# Nanobody recognition of a DUF4325 domain

The target is a DUF4325 domain-containing protein from Neisseriales.

Target sequence: MVTISVASKVKEAYTYENGRTVFNAINNEFEKGNDVELSFDGFTVIPSSFANGCFVVLLEKYGFDRIKQNLKIIHSTKQINQMIKSRLEFENVRINQM

Starting nanobody, numbered sequentially along the chain: QVQLVETGGGLVQAGGSLRLSCAASGNIESISYMGWFRQAPGKQRELVAAIIASGVTKYADSVKGRFTISRDNTKGSVYLQMNSLKPEDTAVYYCAAKDFGPNPYEFSYWGRGTQVTVSS

Co-folded model of the target and the binder:
């Protein structure tokens, strides 16, 4: 289990590109076979653009079950948790209804 | 900056089989969906099969049970095994790919196509 701080990777958790930067850090650990704890310490909100670049890309690459088993969100907020949940659930339905 | 090259097309009798291959080059790490489309003369291009990086597949109803799509994410290759071919499968077959992003159905990269002709 490896801990990644969002604040250590980006100054802001706002843009799609900010999301892709955090995705790359998570993906590097997943490719090594490590589980990841992702810390949102220092952030209270994220927009869908960030969630798209980070979590929707993880979903497209690994699938929902791998994310649930191998990624844990810590030091988070209700808004951040709800944004991640809603984006993953919506996109998972779209992917499976292709 | 992804290039796609199809191989494996040709002439085959009805009931026969063909295997199409598509090799991607360039920034293949960015690709979320790969797929096959086909276009017969005078018809609109149609999706045949698609596969996302996680392995979820989709098939057109007309090919279910006869065609199988598969993908090698490491090589950036996608394959279409076509069995029990029918004359109505005759078309130019195109490999297509799409980057990761919020619009999963907008294929941006296209190959030049390979002809598949099924004779009776």
């Amino acid at each position: 289990m490896v801990t990644i701080s969002v604040a250590s990777k980006v100054k802001e958790a706002y843009t799609y590109e900010n999301g892709r930067t955090v995705f790359n850090a998570i993906n590097n650990e997943f490719e090594k076979g490590n589980d990841v704890e992702l810390s949102f310490d220092g952030f209270t909100v994220i927009p869908s653009s960030f969630a798209n670049g980070c979590f929707v890309v993880l979903l497209e690459k690994y699938g929902f079950d791998r994310i649930k088993q191998n990624l844990k969100i810590i030091h988070s907020t209700k808004q951040i948790n709800q944004m991640i949940k809603s984006r993953l659930e919506f996109e998972n339905v779209r992917i499976n209804q292709m | 900056q992804v290039q796609l090259v199809e191989t494996g097309g040709g002439l085959v009798q009805a009931g026969g089989s063909l295997r199409l291959s598509c090799a991607a080059s360039g920034n293949i790490e960015s690709i979320s969906y790969m797929g096959w489309f086909r276009q017969a003369p005078g018809k609109q291009r149609e999706l045949v099969a698609a596969i996302i990086a996680s392995g979820v597949t989709k098939y057109a109803d007309s090919v279910k049970g006869r065609f199988t799509i598969s993908r090698d994410n490491t090589k950036g290759s996608v394959y279409l095994q076509m069995n029990s071919l029918k004359p109505e499968d005759t078309a130019v077959y195109y490999c297509a790919a799409k980057d990761f992003g919020p619009n999963p159905y907008e294929f941006s990269y296209w190959g030049r196509g390979t002809q598949v002709t099924v004779s009776s």

All structures here, and all verdicts on whether a mutation strengthens, weakens or preserves binding, come from computation rather than measurement.

## The helix around target Glu60

For the binder carrying F100V in CDR3, predicted association is strongly disfavored relative to the template, the best design so far and here the starting nanobody. Phe100 rests against the target's Val57, Glu60 and Lys61, whereas the valine candidate finds no reliable binding pose. A flat ring can cover the hydrocarbon stems of charged residues, and valine is probably too short to do so.

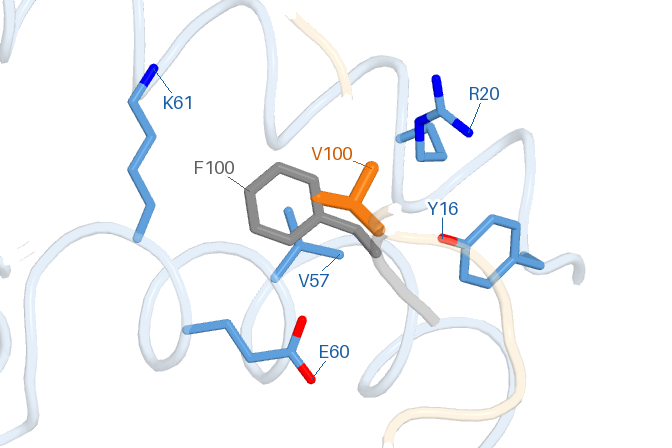
F100V beside target Val57, Glu60 and Lys61, with the old side chain in gray, the new in orange and target residues in blue. Here and below, any dashes link polar atoms that lie close in one sampled model; the description keeps to bonds found in a majority of the models.

The variant with S32G in CDR1 and E106D in CDR3 is predicted to be a much stronger binder than the template. Ser32 only grazes target Glu60, and Gly32 keeps no lasting contact, nor does either acid at binder position 106. The new contacts arise elsewhere: the binder's Tyr33 now hydrogen bonds to Glu60 and lies against it, and its Ile52 reaches target Met98. Removing the serine may make room for the tyrosine, though neither mutation is tested alone. Both enter the template.

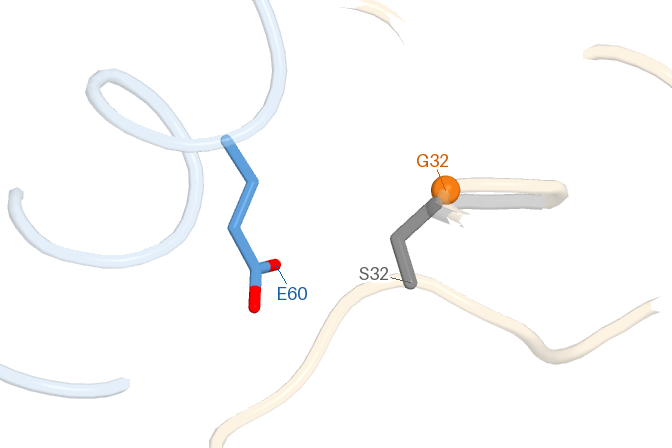
S32G near target Glu60.

Adding F100W should make binding much weaker. The phenylalanine's fit against target Val57, Glu60 and Lys61 gives way to an uncertain pose. Tryptophan is also aromatic, but its double ring is larger and bears a polar NH. Together with the valine result, this suggests a site that selects for size and shape.

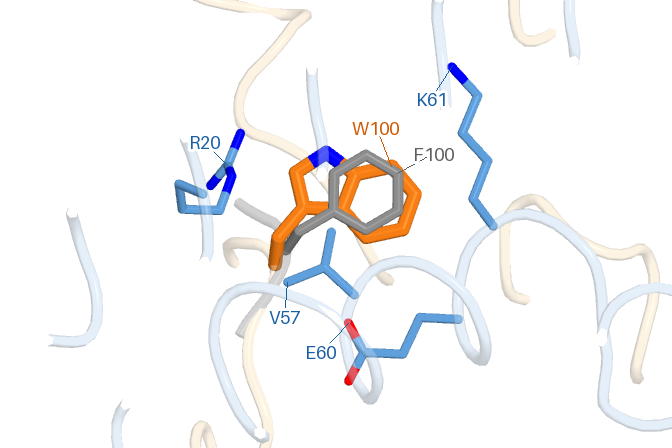
F100W with target Arg20, Val57, Glu60 and Lys61.

## CDR2 and the neighboring CDR3 loop

S54H in CDR2 is likely a setback for binding. Ser54 forms a backbone-to-backbone hydrogen bond with target Glu60 and leans on Tyr62. Histidine keeps these contacts, adds hydrogen bonds to the backbone of Leu59 and Glu60, and spreads over Glu60, Lys61 and Gly63. Meanwhile the binder's Ile52 loses target Met98, so accommodating the ring may shift the loop at a cost that the added contacts do not repay.

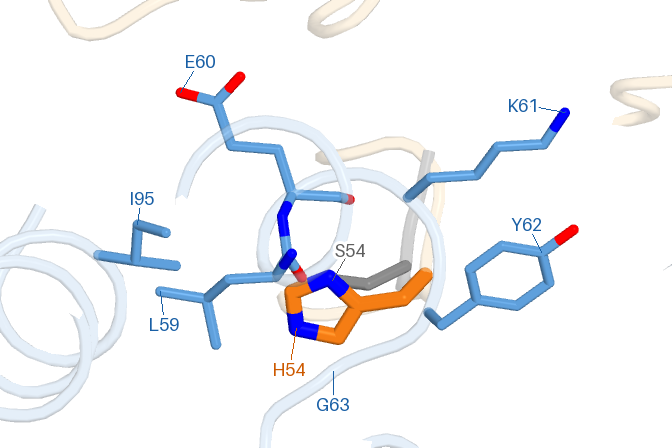
S54H with target Leu59 through Gly63.

The I52F variant, also altered in CDR2, is expected to bind far worse. Ile52 nestles against Ile95 and Met98 at the target's C-terminal end, but with phenylalanine the model settles on no dependable complex. Both side chains are hydrophobic, so the likely difficulty is fitting a broad, rigid ring where a compact branched group sits.

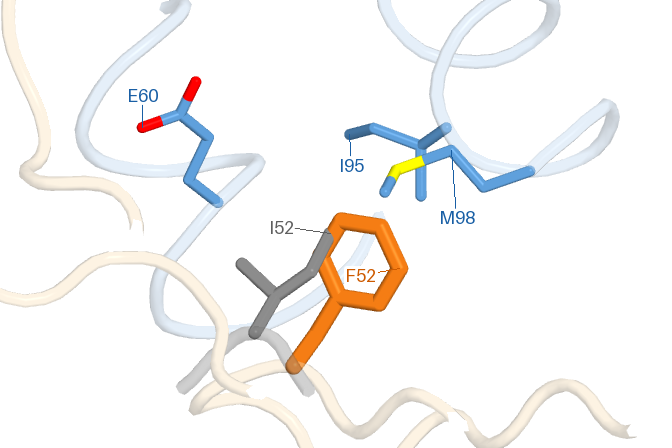
I52F among target Glu60, Ile95 and Met98.

Judged against the template, A53P in CDR2 with F100Y and P104S in CDR3 greatly diminishes predicted binding. In the template, Ala53 brushes target Glu60 and Lys61, Phe100 covers those residues and Val57, and Pro104 meets Arg94. The candidate cannot be placed with confidence. Tyrosine's hydroxyl may crowd the phenylalanine site, and moving prolines may reshape both loops, but these effects cannot be separated.

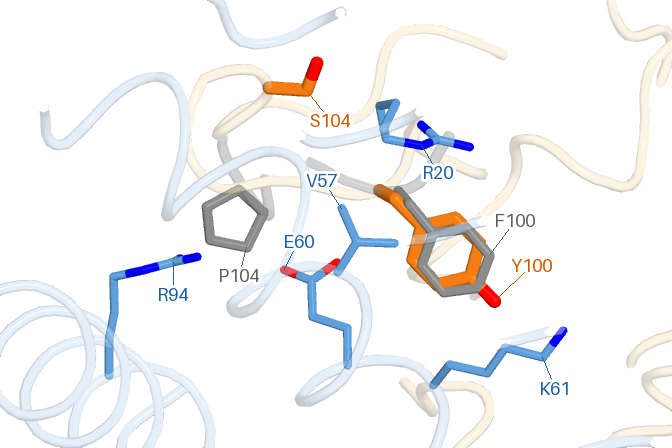
F100Y and P104S with target Val57, Glu60, Lys61 and Arg94.

For the binder carrying S54I and K58E in CDR2 and G101P in CDR3, computed association is heavily disfavored. Ser54 and Gly101 normally hydrogen bond to target Glu60 through their backbones, and Lys58 lies along Met98. No credible pose survives the mutations. Proline has no backbone NH to donate, isoleucine brings branched bulk, and glutamate reverses a charge near the target's C-terminus, so any of them could contribute.

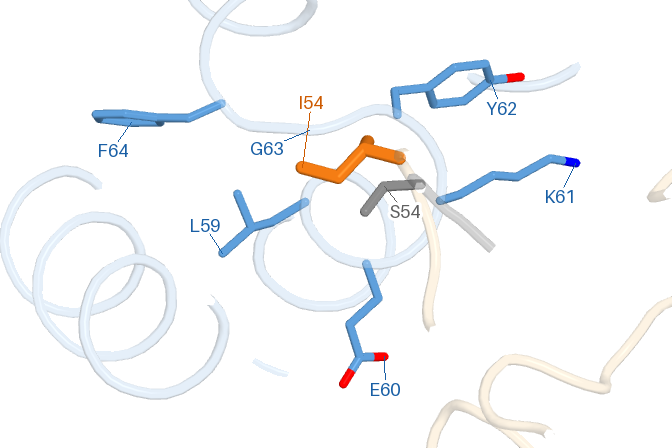
S54I, with the variant laid onto the earlier design's pose, beside target Leu59 through Phe64.

## CDR3 and the rim of the site

The S108P variant, altered near the end of CDR3, is a stronger binder than the template in the predictions. Neither serine nor proline holds a steady contact with the target, so contacts do not explain the gain. Proline restricts backbone rotation and may steady the loop in a useful shape. Pro108 is carried forward.

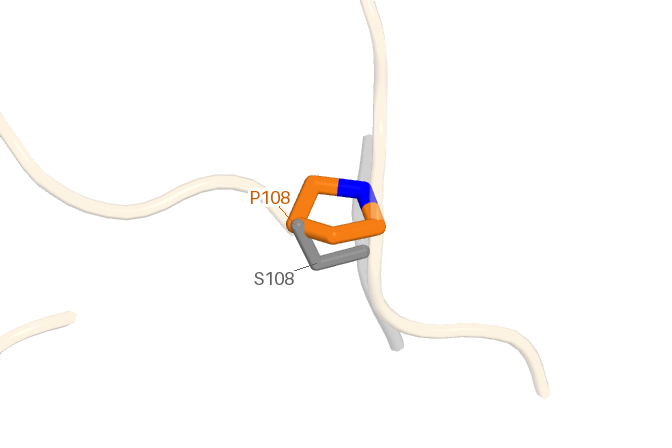
S108P, with no target residue close enough to be drawn.

Adding G101A and P102E to CDR3 should weaken binding considerably. Ala101 preserves the glycine's backbone hydrogen bond to target Glu60 and adds packing against the target's Tyr16 and Val56. Glu102, however, gives up the proline's seat on target Asn52 and Val56 and only skims Tyr16. Trading a rigid, nonpolar ring for a flexible acid is a plausible cause, although alanine may also strain a turn suited to glycine.

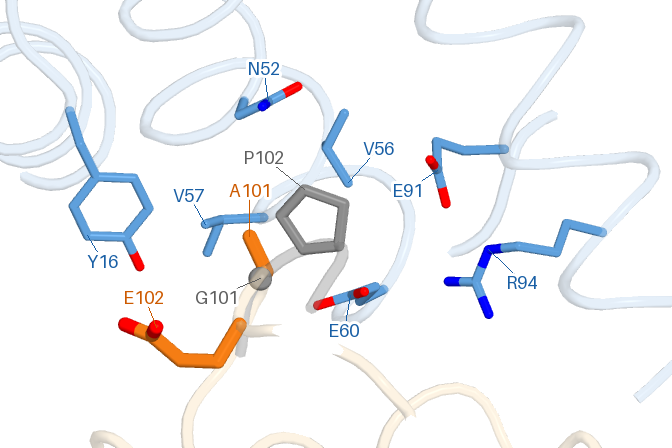
G101A and P102E with target Tyr16, Asn52, Val56 and Glu60.

## The surface from target Val57 to Gly63

S54G is likely a major setback for binding. Glycine retains the backbone hydrogen bond with target Glu60 but loses the serine's contact with Tyr62. That bond alone appears insufficient: the position seems to need a side chain, either to fill the space or to limit the flexibility of CDR2.

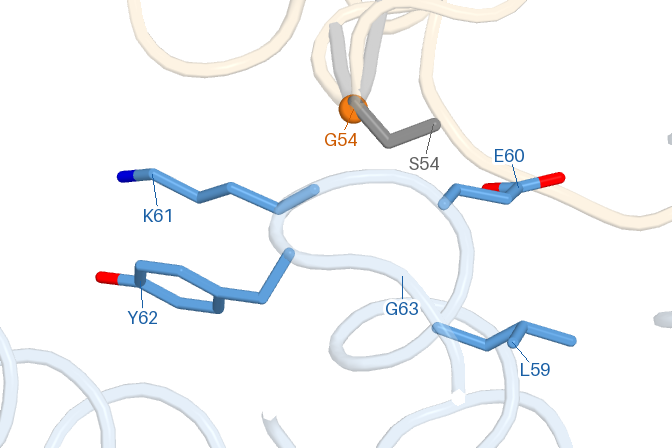
S54G with target Leu59 through Gly63.

F100V, now introduced into the template bearing Gly32, Asp106 and Pro108, is again predicted to bind far worse. The ring's contacts with target Val57, Glu60 and Lys61 disappear along with any well-defined pose. The gains made elsewhere apparently cannot replace this anchor.

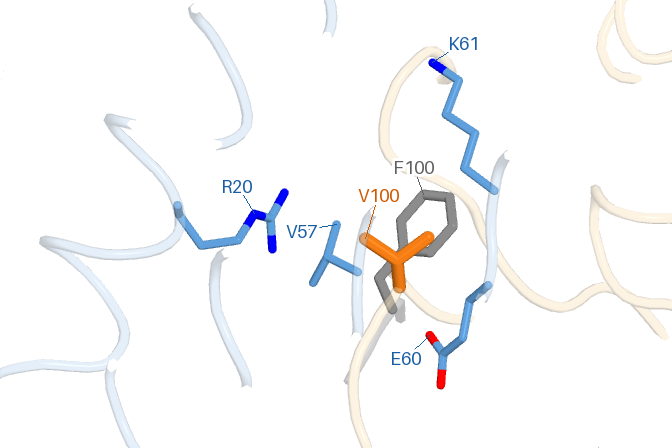
F100V with target Arg20, Val57, Glu60 and Lys61.

Judged against the template, the combination of G32S, P102G and P108S sharply reduces modelled binding. The restored Ser32 touches and hydrogen bonds to target Glu60, while the binder's Tyr33 loses both of its interactions with that residue, suggesting that the two neighbors compete. Gly102 abandons the proline's contacts with target Asn52 and Val56 and merely grazes Arg94. Position 108 stays out of contact, but its reversion undoes a favorable mutation. All three changes may share in the loss.

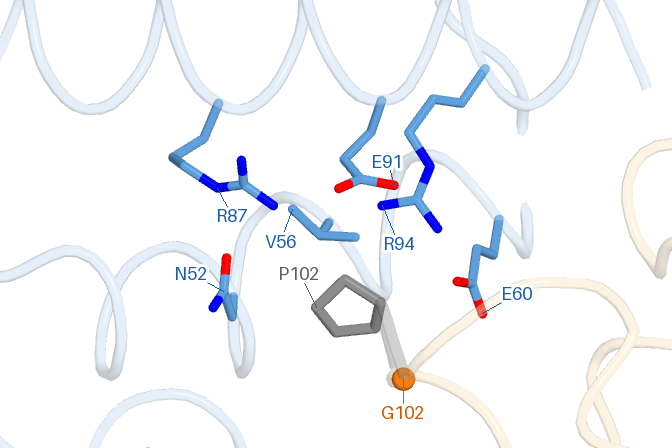
P102G with target Asn52, Val56 and Arg94.

For the binder carrying Y33H in CDR1, predicted association falls far below that of the template. Histidine still hydrogen bonds to target Glu60, but it lacks the tyrosine's packing against Glu60 and Met98. The larger, less polar ring therefore seems to matter as a contact surface, beyond its role in presenting a hydrogen bond donor.

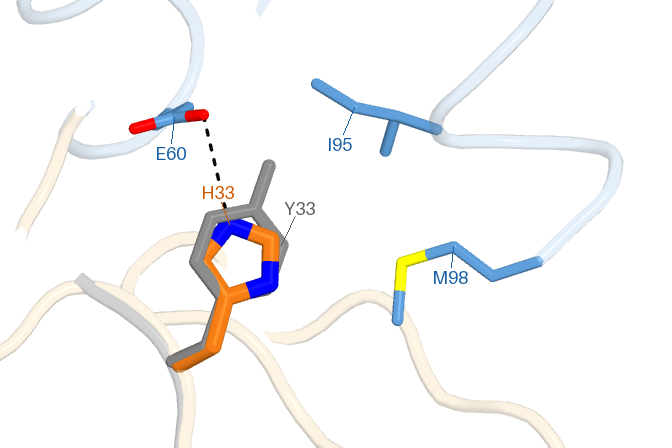
Y33H with target Glu60, Ile95 and Met98.

## The target's C-terminal end and the surrounding loops

The variant with I52V and S54N in CDR2 and Y105P in CDR3 is computed to be a much stronger binder than the template. Val52 sits against target Glu60, whereas isoleucine lay on Ile95 and Met98. Asn54 keeps the serine's backbone bond to Glu60 and its contact with Tyr62, adds a hydrogen bond to the backbone of Leu59, and fits against Glu60 and Gly63. The binder's Val56 also gains target Asn96.

Tyr105, which met target Arg94 in the starting design, has no steady partner by this stage, and neither does Pro105. Asparagine's compact amide may reach the target backbone with less disturbance than histidine, perhaps helped by the smaller valine nearby. No mutation can be credited individually, and all three join the template.

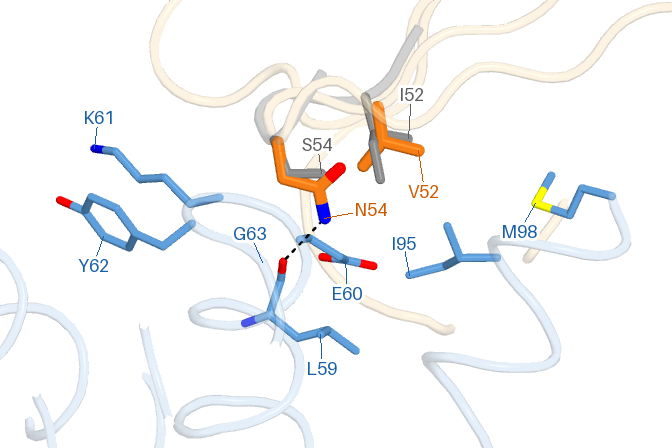
S54N and I52V with target Leu59, Glu60, Tyr62, Gly63, Ile95 and Met98.

Adding P104T to CDR3 should make binding tighter. In this template Pro104 no longer has a stable contact with the target, and threonine gains none, leaving the improvement unexplained by contacts. With proline now at position 105, a less constrained neighbor may suit the loop. Thr104 is retained.

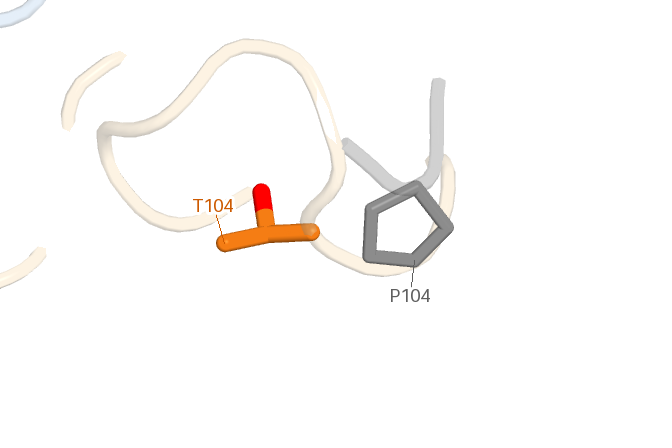
P104T, with no target residue near enough to be drawn.

Y33A in CDR1 with V56N in CDR2 is likely a severe setback for binding. Alanine forfeits the tyrosine's hydrogen bond to target Glu60 and its packing on Glu60 and Met98. The binder's Asn56 stays against target Ile95 and replaces valine's packing on Asn96 with a hydrogen bond. Given the Y33H result, losing the ring probably accounts for much of the decline, while the effect of V56N alone remains unknown.

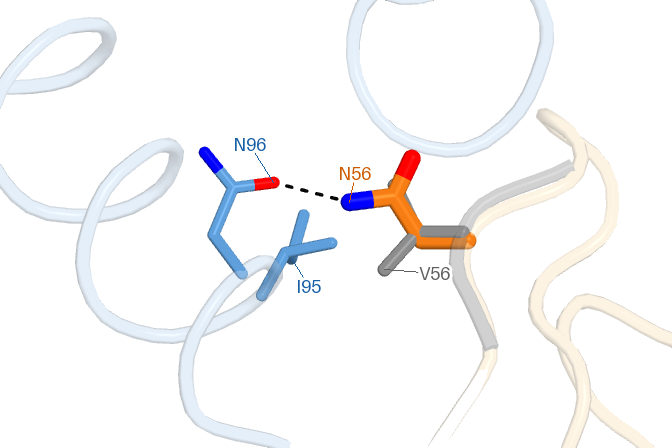
V56N beside target Ile95 and Asn96.

## The assembled interface

The best design carries S32G, I52V, S54N, P104T, Y105P, E106D and S108P. It is predicted to bind far better than the starting nanobody, with a confidently modelled interface.

Final sequence: QVQLVETGGGLVQAGGSLRLSCAASGNIESIGYMGWFRQAPGKQRELVAAIVANGVTKYADSVKGRFTISRDNTKGSVYLQMNSLKPEDTAVYYCAAKDFGPNTPDFPYWGRGTQVTVSS

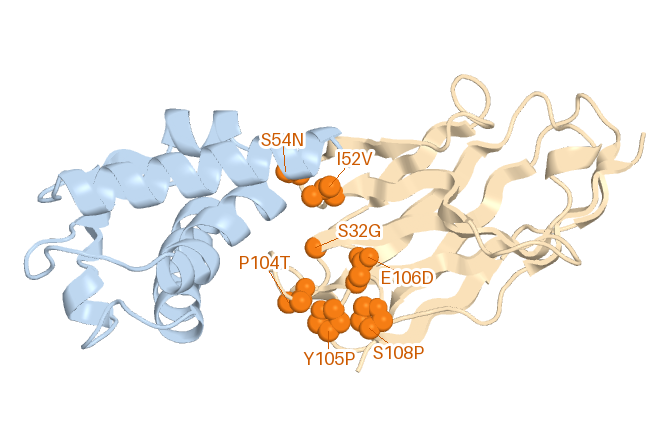
The whole final complex, with the target in pale blue, the binder in pale orange and side chains that differ from the start as orange spheres.

The predictions favor a binder that surrounds target Glu60. Binder position 33 calls for tyrosine, which both hydrogen bonds to this glutamate and packs against it and Met98. Position 100 prefers phenylalanine, spanning target Val57, Glu60 and Lys61. Gly101 supplies a backbone bond to Glu60, and Pro102 covers target Asn52 and Val56.

In CDR2, the favored arrangement has a compact aliphatic residue at 52, with valine contacting target Glu60 and Met98 in the final model. It has a small polar residue at 54, with asparagine bonding to the backbone of target Leu59 and Glu60. The binder's Val56 meets target Ile95 and Asn96, and its Lys58 lies against Met98 and bonds to that residue's backbone. Away from direct contact, Thr104 and Pro108 each help, while Gly32, Pro105 and Asp106 are supported only in combination with other mutations.

The predictions disfavor shrinking Tyr33, making Phe100 smaller or larger, placing phenylalanine at 52, and using glycine or histidine at 54. Replacing Gly101 or Pro102 also looks risky, though each was altered only alongside other residues. Added hydrogen bonds are a poor guide here when they come at the expense of established packing.